# Designing a minibinder against ribosomal RNA large subunit methyltransferase H

The target is ribosomal RNA large subunit methyltransferase H: MKCRLIATGERAPSWVAQGFAEYQKRLSHWMPLELVEIEPGLRGKGRDAQRATDDEGRRVLAALPKNAYVVALDVPGRPLSSEQLAQRMEHWRGQGRDLALLIGGPEGHSAEVLKSASESWSIGPLTLPHMLVRLIVAEQLYRAAAMLANHPYHRA

The starting binder is: SLAELFKRPGPSKEDRREIKSVLDESLADYARQAAEAAGVDEEAARAYEEQYRNLLELHNWLSQ

Modelled complex:
Amino acid sequence: MKCRLIATGERAPSWVAQGFAEYQKRLSHWMPLELVEIEPGLRGKGRDAQRATDDEGRRVLAALPKNAYVVALDVPGRPLSSEQLAQRMEHWRGQGRDLALLIGGPEGHSAEVLKSASESWSIGPLTLPHMLVRLIVAEQLYRAAAMLANHPYHRA
Amino acid sequence: SLAELFKRPGPSKEDRREIKSVLDESLADYARQAAEAAGVDEEAARAYEEQYRNLLELHNWLSQ
């Protein structure tokens, strides 16, 4: 199972990128993780945030793998402990589809993107620093993968 | 842990201060969500409590 992390937002500082790359490397054997960055839309000066969010959403949908299982990171989504995330990852792996994890811009996801999602995962509140979200996601995925490698789960 | 992410060449002093202040708001929100879930949805409550502890560890590291 390959995972495409589609992240809308500002360019991450180098220390964020380095930390992400470390977990990306650690995950590569269990679940190859590809980062696709979507530039944020223009805001302010006669442009509203909803138009920017909708434009970002169209580009996110264009970046989806074929036949992807789509998980949106969204505040109203389901919060998951490391153990619960490991159970979800086993389920995702059993689907035989590539995984797409979606990180929205500052105002979250467009309605069109949310409609495309098969499930929603709450990584944290909207106050969570946006530049850290990709890093937190990579760490959480690695923690769950490490649990599966050490303590295989029976899904029956 | 999240703290391991900051042991490498990490954020500047200014970035740490900014991140820490925003984390204060996030921690409060996680605690609120855990309290609201308690007794209603125990799996969600445990998930929010774990997320809180992970962020608190990072917050403490950034403070010192």

Every structure and every effect on binding described here is computed, not measured.

1. What do serine in place of the binder's Pro11, in a loop, and asparagine in place of its Asp15, in helix 2, do to binding? The modelled interaction stays about the same, so the starting design remains the incumbent, the best design so far and the basis for the next step. Pro11 rests against the target's Trp15, whereas serine finds no steady partner. Binder position 15 only grazes that ring with either side chain.

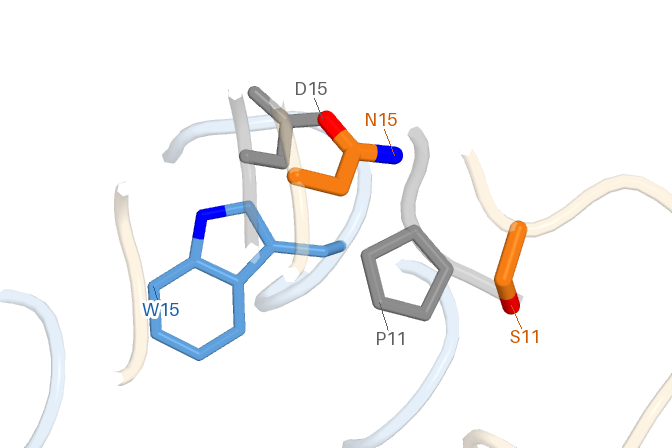
Serine in place of Pro11 and asparagine in place of Asp15 near target Trp15, with the old binder overlaid on the new pose, old side chains gray, new ones orange and target residues blue. These views use one predicted model apiece and draw its polar contacts as dashes; the description keeps to bonds found in a majority of the models.

2. What happens with valine in place of Leu5, in the binder's helix 1? The mutation is predicted to stabilize the complex, and this design becomes the incumbent. Leucine lies against the target's Tyr23 and Leu135, while valine meets its Gly19, Glu22 and Tyr23. Binder Glu4 also gains a salt bridge to target Arg26. The shorter side chain may let the two helices settle together more comfortably.

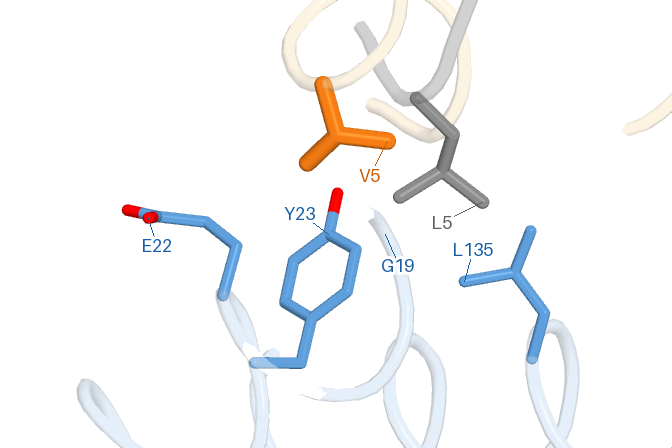
Valine in place of Leu5, with target Gly19, Glu22, Tyr23 and Leu135.

3. How does the binder fare with glutamate in place of Pro9, in helix 1? The modelled interaction gets weaker, so proline stays. Glutamate packs against and hydrogen-bonds to target Gln18, which proline hardly reaches. However, binder Glu4 loses its salt bridge, and binder Leu2 and Glu25 part from target Ile136 and Thr127, respectively. These losses may outweigh the local gain.

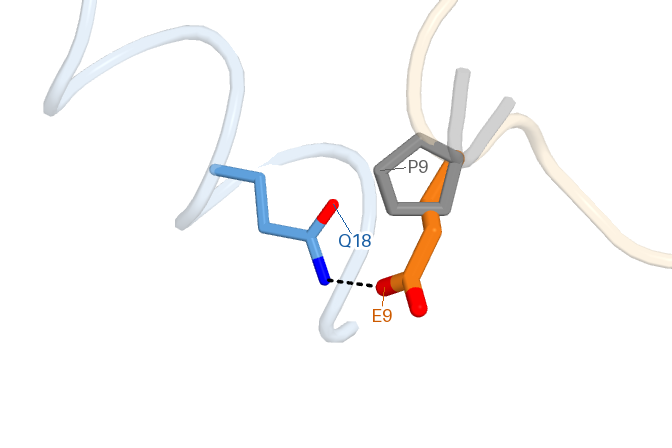
Glutamate in place of Pro9, beside target Gln18.

4. What is the effect of alanine in place of Glu50, in the binder's helix 3? It is predicted to impair binding and is not kept. Glutamate lies against the target's Ser81 and Ser82 and hydrogen-bonds to both the backbone and side chain of Ser82. Alanine merely brushes Ser81, and binder Glu4 loses its salt bridge. A methyl group cannot accept hydrogen bonds, which probably accounts for much of the cost.

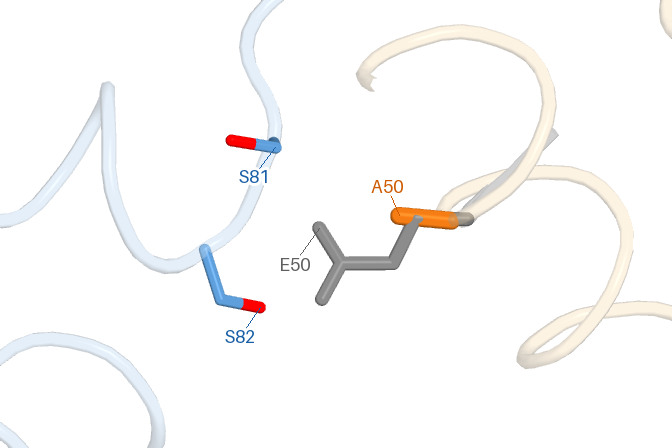
Alanine in place of Glu50, with target Ser81 and Ser82.

5. What follows from arginine in place of both Ser26, in the binder's helix 2, and Glu50, in its helix 3? The pair is predicted to destabilize the complex greatly, and the incumbent stands. Ser26 ordinarily hydrogen-bonds to target Thr127, and Glu50 to target Ser82. The mutant cannot be placed reliably on the target, so its contacts are unknown. Long, positive side chains could disrupt either site, but this step cannot divide the blame.

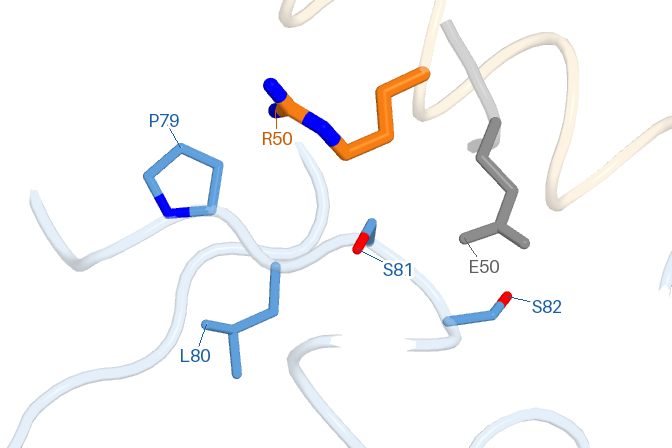
Arginine in place of Glu50, with target Pro79, Leu80, Ser81 and Ser82.

6. What about asparagine in place of the binder's Glu4, in helix 1, with lysine in place of its Arg46, in helix 3? Predicted binding is essentially unchanged, and neither mutation is carried forward. Asparagine gives up the salt bridge to target Arg26 and only skims target Tyr153. Lysine forms a salt bridge to target Glu83, where arginine has just a glancing contact with target Gln84. The two changes may cancel, or both may matter little.

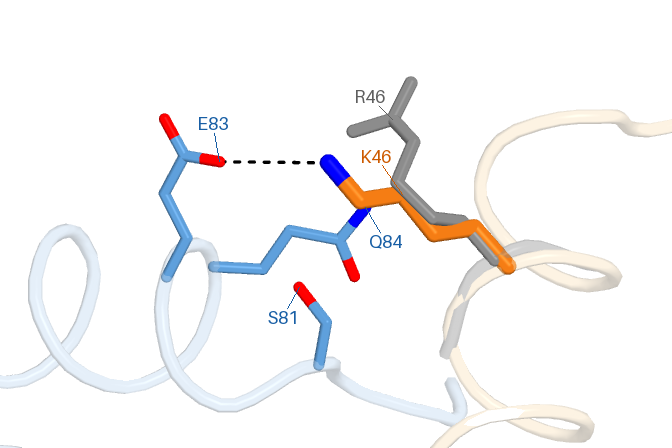
Lysine in place of Arg46, with target Ser81, Glu83 and Gln84.

7. How does the complex respond to asparagine in place of Val22, in the binder's helix 2? Its predicted stability is about the same, and valine is retained. Both side chains sit against target Pro129, and the mutant adds a hydrogen bond from binder Glu43 to target Gln84. The site seems to tolerate a polar residue of similar size.

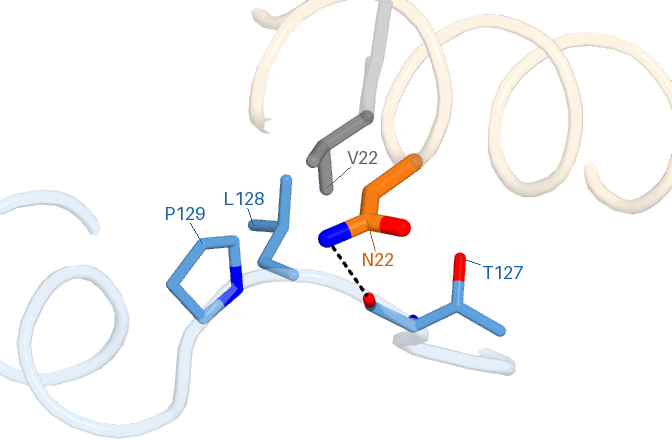
Asparagine in place of Val22, with target Thr127, Leu128 and Pro129.

8. What comes of phenylalanine in place of Tyr48 and tryptophan in place of Glu50, both in the binder's helix 3? The modelled interaction gets weaker, and both are set aside. Phenylalanine covers target Pro79 as tyrosine does. Tryptophan reaches the target's Gln140 and Arg143 and still hydrogen-bonds to its Ser82, but lacks glutamate's bond to the backbone there. In light of step 4, that loss is a plausible cause, although neither mutation is tested alone.

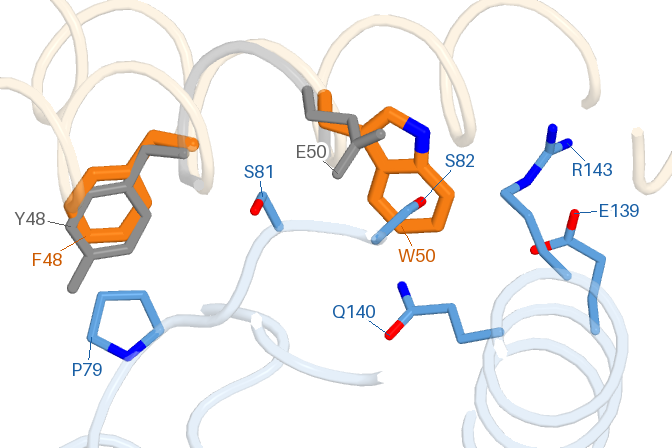
Tryptophan in place of Glu50 and phenylalanine in place of Tyr48, with target Pro79, Ser82, Gln140 and Arg143 among the residues drawn.

9. What does tyrosine in place of Leu23 do in the binder's helix 2? It is predicted to destabilize the complex, so leucine stays. The ring packs against the target's Leu128 and Leu132, which leucine scarcely meets, and binder Asp15 and Val22 gain contacts too. Yet binder Val5, Phe6 and Glu25 lose their respective contacts with target Glu22, Leu135 and Thr127. The extra bulk may shift the binder at the expense of helix 1.

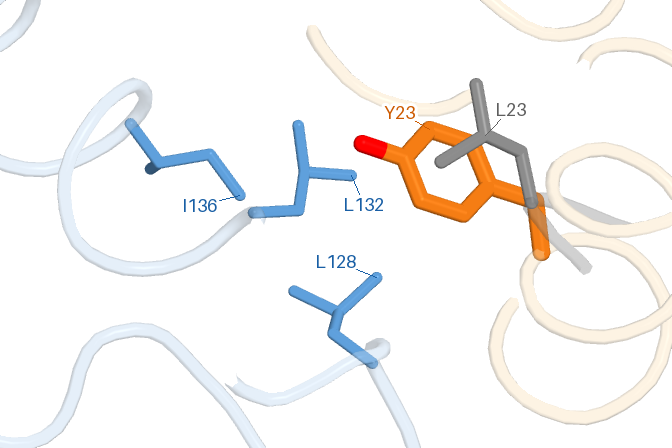
Tyrosine in place of Leu23, with target Leu128, Leu132 and Ile136.

10. How do methionine in place of the binder's Leu2, in helix 1, and glycine in place of its Asp41, in a loop, affect binding? Together they are predicted to impair it, and the incumbent is unchanged. Methionine keeps leucine's contacts with the target's Leu135 and Glu139 but misses its Ile136. Glycine removes a salt bridge to target Arg78 and may loosen the loop. Either mutation could be responsible.

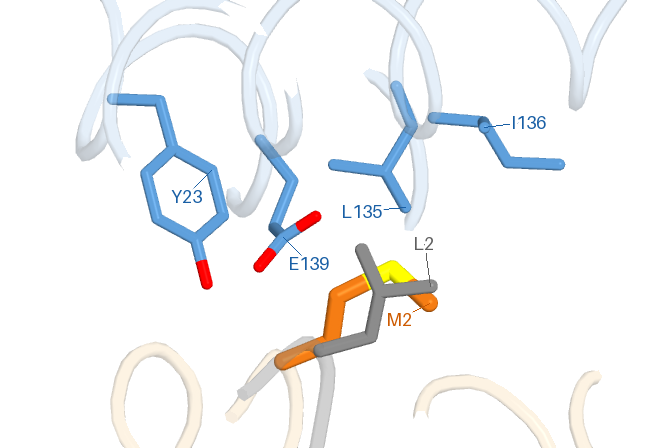
Methionine in place of Leu2, with target Tyr23, Leu135, Ile136 and Glu139.

11. What happens with leucine in place of Ile19, in the binder's helix 2? The modelled interaction holds roughly level, and isoleucine remains. Both isomers lean on target Trp15, and leucine also extends to target Pro129 and Met131. The contacts do not explain why this wider reach brings no gain.

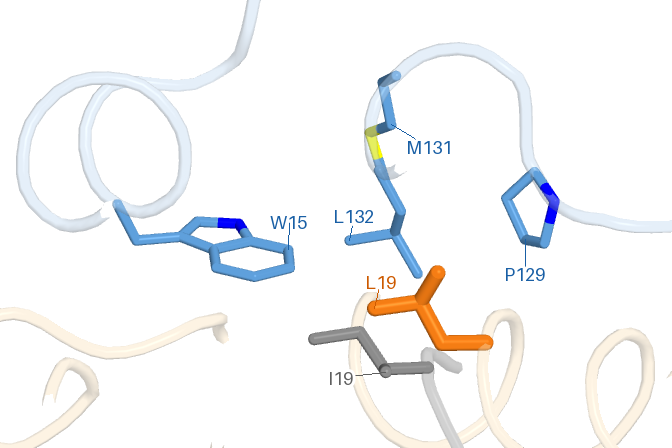
Leucine in place of Ile19, with target Trp15, Pro129, Met131 and Leu132.

12. What does arginine in place of the binder's Ser26 do on its own? It is predicted to impair binding and is dropped. Arginine preserves a hydrogen bond to target Thr127 and packs against it, but the binder's nearby Glu25 and Asp29 lose their packing against target Thr127 and Pro125, respectively. A large side chain may crowd this target loop. The setback is smaller than in step 5, suggesting that the mutation of Glu50 contributes there.

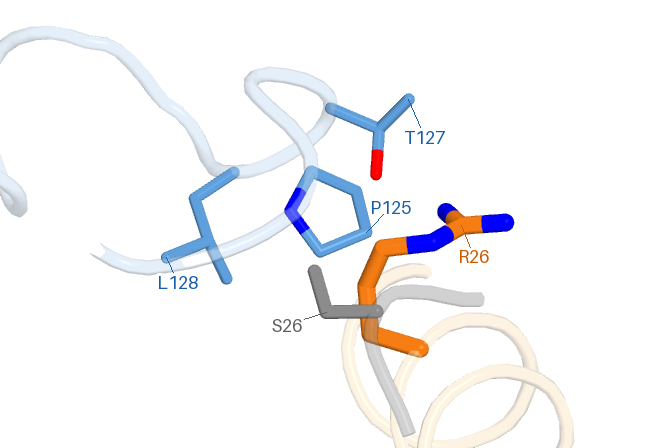
Arginine in place of Ser26, with target Pro125, Thr127 and Leu128.

13. What is the result of glutamate in place of Leu23 and leucine in place of Ser26, both in the binder's helix 2? The modelled interaction gets much weaker, and neither is kept. No trustworthy arrangement of the complex emerges, so only the old contacts offer clues. Glutamate would bring a charge near the target's nonpolar Leu128 and Leu132, while leucine would add bulk and forfeit serine's hydrogen bond to target Thr127.

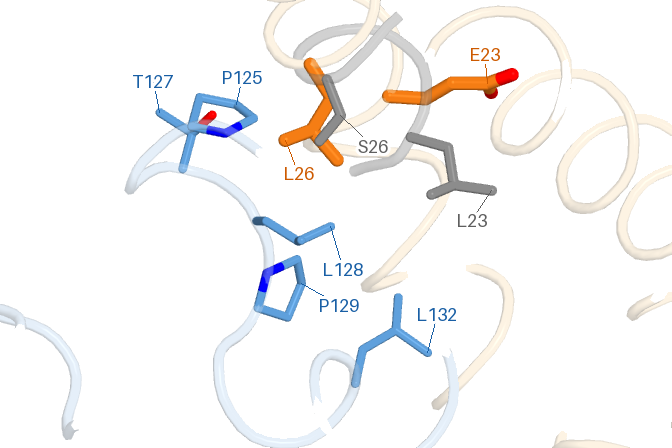
Leucine in place of Ser26 and glutamate in place of Leu23, with target Pro125, Thr127, Leu128, Pro129 and Leu132.

14. How does the binder fare with isoleucine in place of Pro9, in helix 1? The mutation is predicted to stabilize the complex greatly, giving a new incumbent. Isoleucine packs against target Gln18, which proline only brushes. Binder Leu2 gains target Tyr23 and binder Asp15 settles against target Trp15, though some other contacts lapse. Relieving the helix of proline is unlikely to be the whole reason, since glutamate does that too in step 3. Nonpolar packing of a suitable shape probably matters.

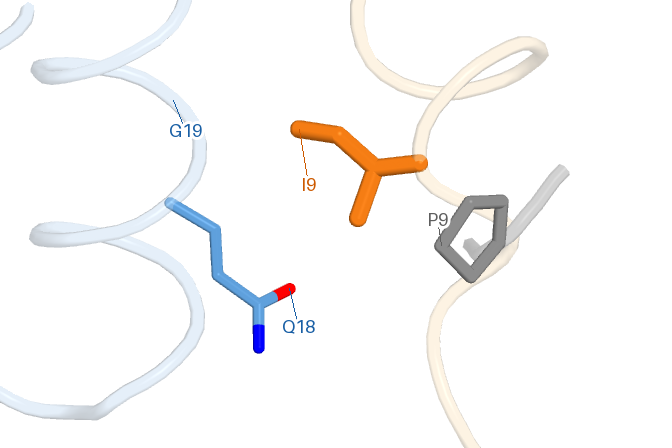
Isoleucine in place of Pro9, with target Gln18 and Gly19 and the old binder overlaid on the new pose.

15. What is the effect of isoleucine in place of Gln51, in the binder's helix 3? It is predicted to improve binding and joins the incumbent. Glutamine makes only marginal contact with the target's Ile136, Glu139 and Gln140, whereas isoleucine nestles against Ile136 and Gln140. A hydrophobic side chain probably suits target Ile136 better than an amide with no hydrogen-bond partner on the target.

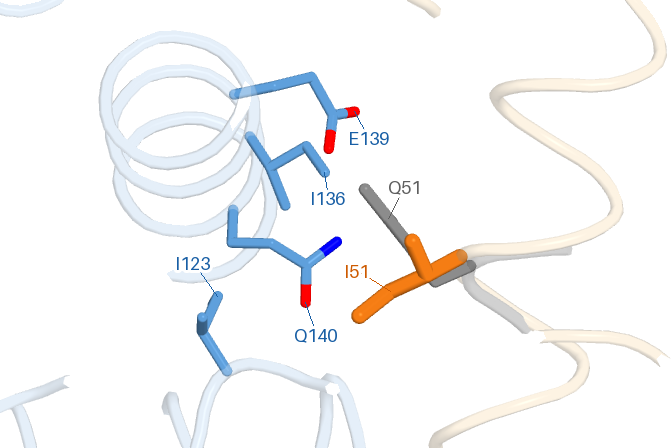
Isoleucine in place of Gln51, with target Ile123, Ile136, Glu139 and Gln140.

16. What about leucine in place of the binder's Ile9, in helix 1, with valine in place of its Ile19, in helix 2? The modelled interaction gets weaker, so both isoleucines stay. The new residues keep the same target partners, Gln18 and Trp15 respectively. Elsewhere, binder Ile51 gains target Ile123 and binder Ala47 loses target Ser81. These contacts do not clearly explain the result or single out either mutation.

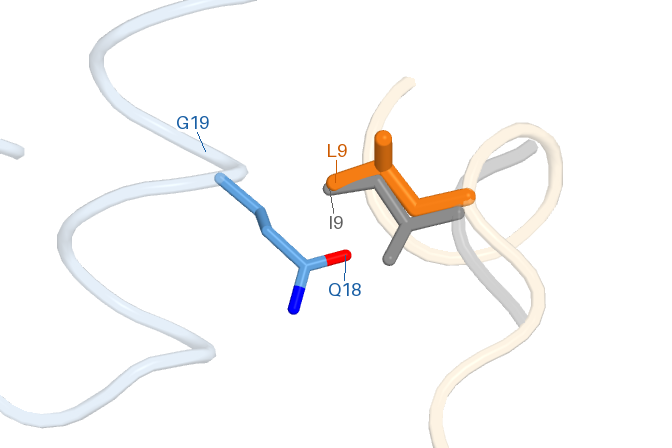
Leucine in place of Ile9, with target Gln18 and Gly19.

17. What follows from tyrosine in place of both Phe6, in the binder's helix 1, and Asn54, in its helix 3? The pair is predicted to impair binding severely and is discarded. Phe6 contacts the target's Trp15 and Leu135, but tyrosine there meets target Gly19 instead. Binder position 54 trades a hydrogen bond to target Glu139 for packing against that residue and target Ile136. Binder Ser1 also loses its backbone hydrogen bonds to target Tyr23 and Tyr153. Helix 1 appears to be displaced, though either mutation might cause this.

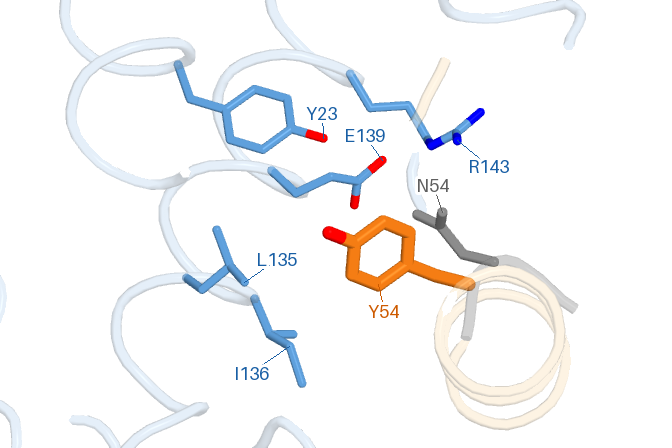
Tyrosine in place of Asn54, with target Tyr23, Leu135, Ile136, Glu139 and Arg143.

18. What comes of leucine in place of both Asp29, in the binder's helix 2, and Ala45, in its helix 3? The modelled interaction gets stronger, and both enter the incumbent. Aspartate touches target Pro125 and hydrogen-bonds to target Thr127, while leucine gives up that bond and spreads across the target's Pro125, Thr127 and Leu128. Binder position 45 has no lasting target contact before or after. Broader nonpolar packing by Leu29 is a plausible explanation, but an indirect effect of Leu45 cannot be excluded.

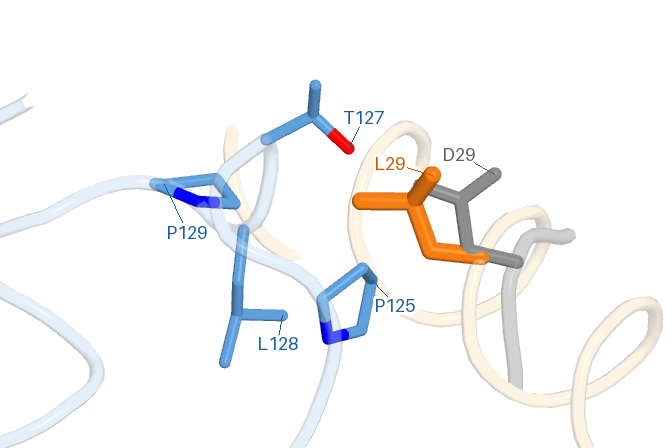
Leucine in place of Asp29, with target Pro125, Thr127, Leu128 and Pro129.

The design from step 18 is the best overall, with a confidently modelled interface and far stronger predicted binding than the starting binder. It carries valine in place of Leu5, isoleucine in place of Pro9 and Gln51, and leucine in place of Asp29 and Ala45.

Its sequence is: SLAEVFKRIGPSKEDRREIKSVLDESLALYARQAAEAAGVDEEALRAYEEIYRNLLELHNWLSQ

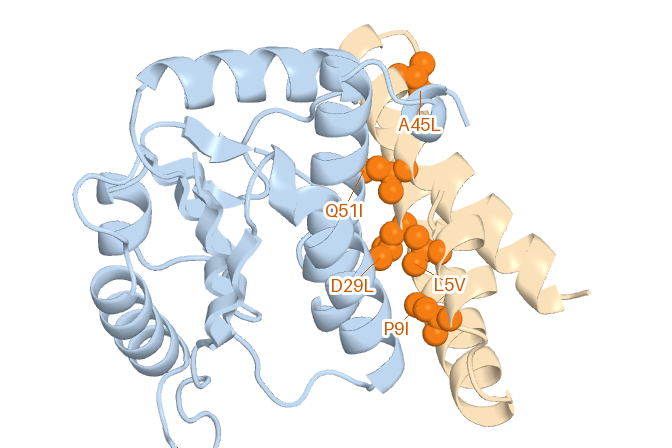
The whole final complex, with the target pale blue, the binder pale orange and the side chains that differ from the start as orange spheres.

For this target, the predictions favor moderately sized, branched nonpolar side chains at several binder positions: Val5 against target Glu22 and Tyr23, Ile9 against target Gln18, and Ile51 against target Ile123 and Ile136. Binder Leu29, on the target loop from Pro125 to Leu128, fits this pattern, though it is tested only alongside Leu45. In the final model, binder Phe6, Ile19 and Val22 surround target Trp15, binder Leu2 lies against target Leu135, and binder Tyr30 hydrogen-bonds to the backbone of target Ile123.

Among the binder's polar residues, the predictions favor keeping Glu50 for its hydrogen bonds to target Ser82, and the small Ser26 near target Thr127. They tolerate asparagine at binder position 22 and leucine at 19. They disfavor glutamate at 9, tyrosine at 23, arginine at 26 and alanine at 50, and strongly disfavor three pairs: arginines at 26 and 50, glutamate at 23 with leucine at 26, and tyrosines at 6 and 54. Extra local contact alone does not ensure better predicted binding, so each side chain needs to fit together with the rest of the interface.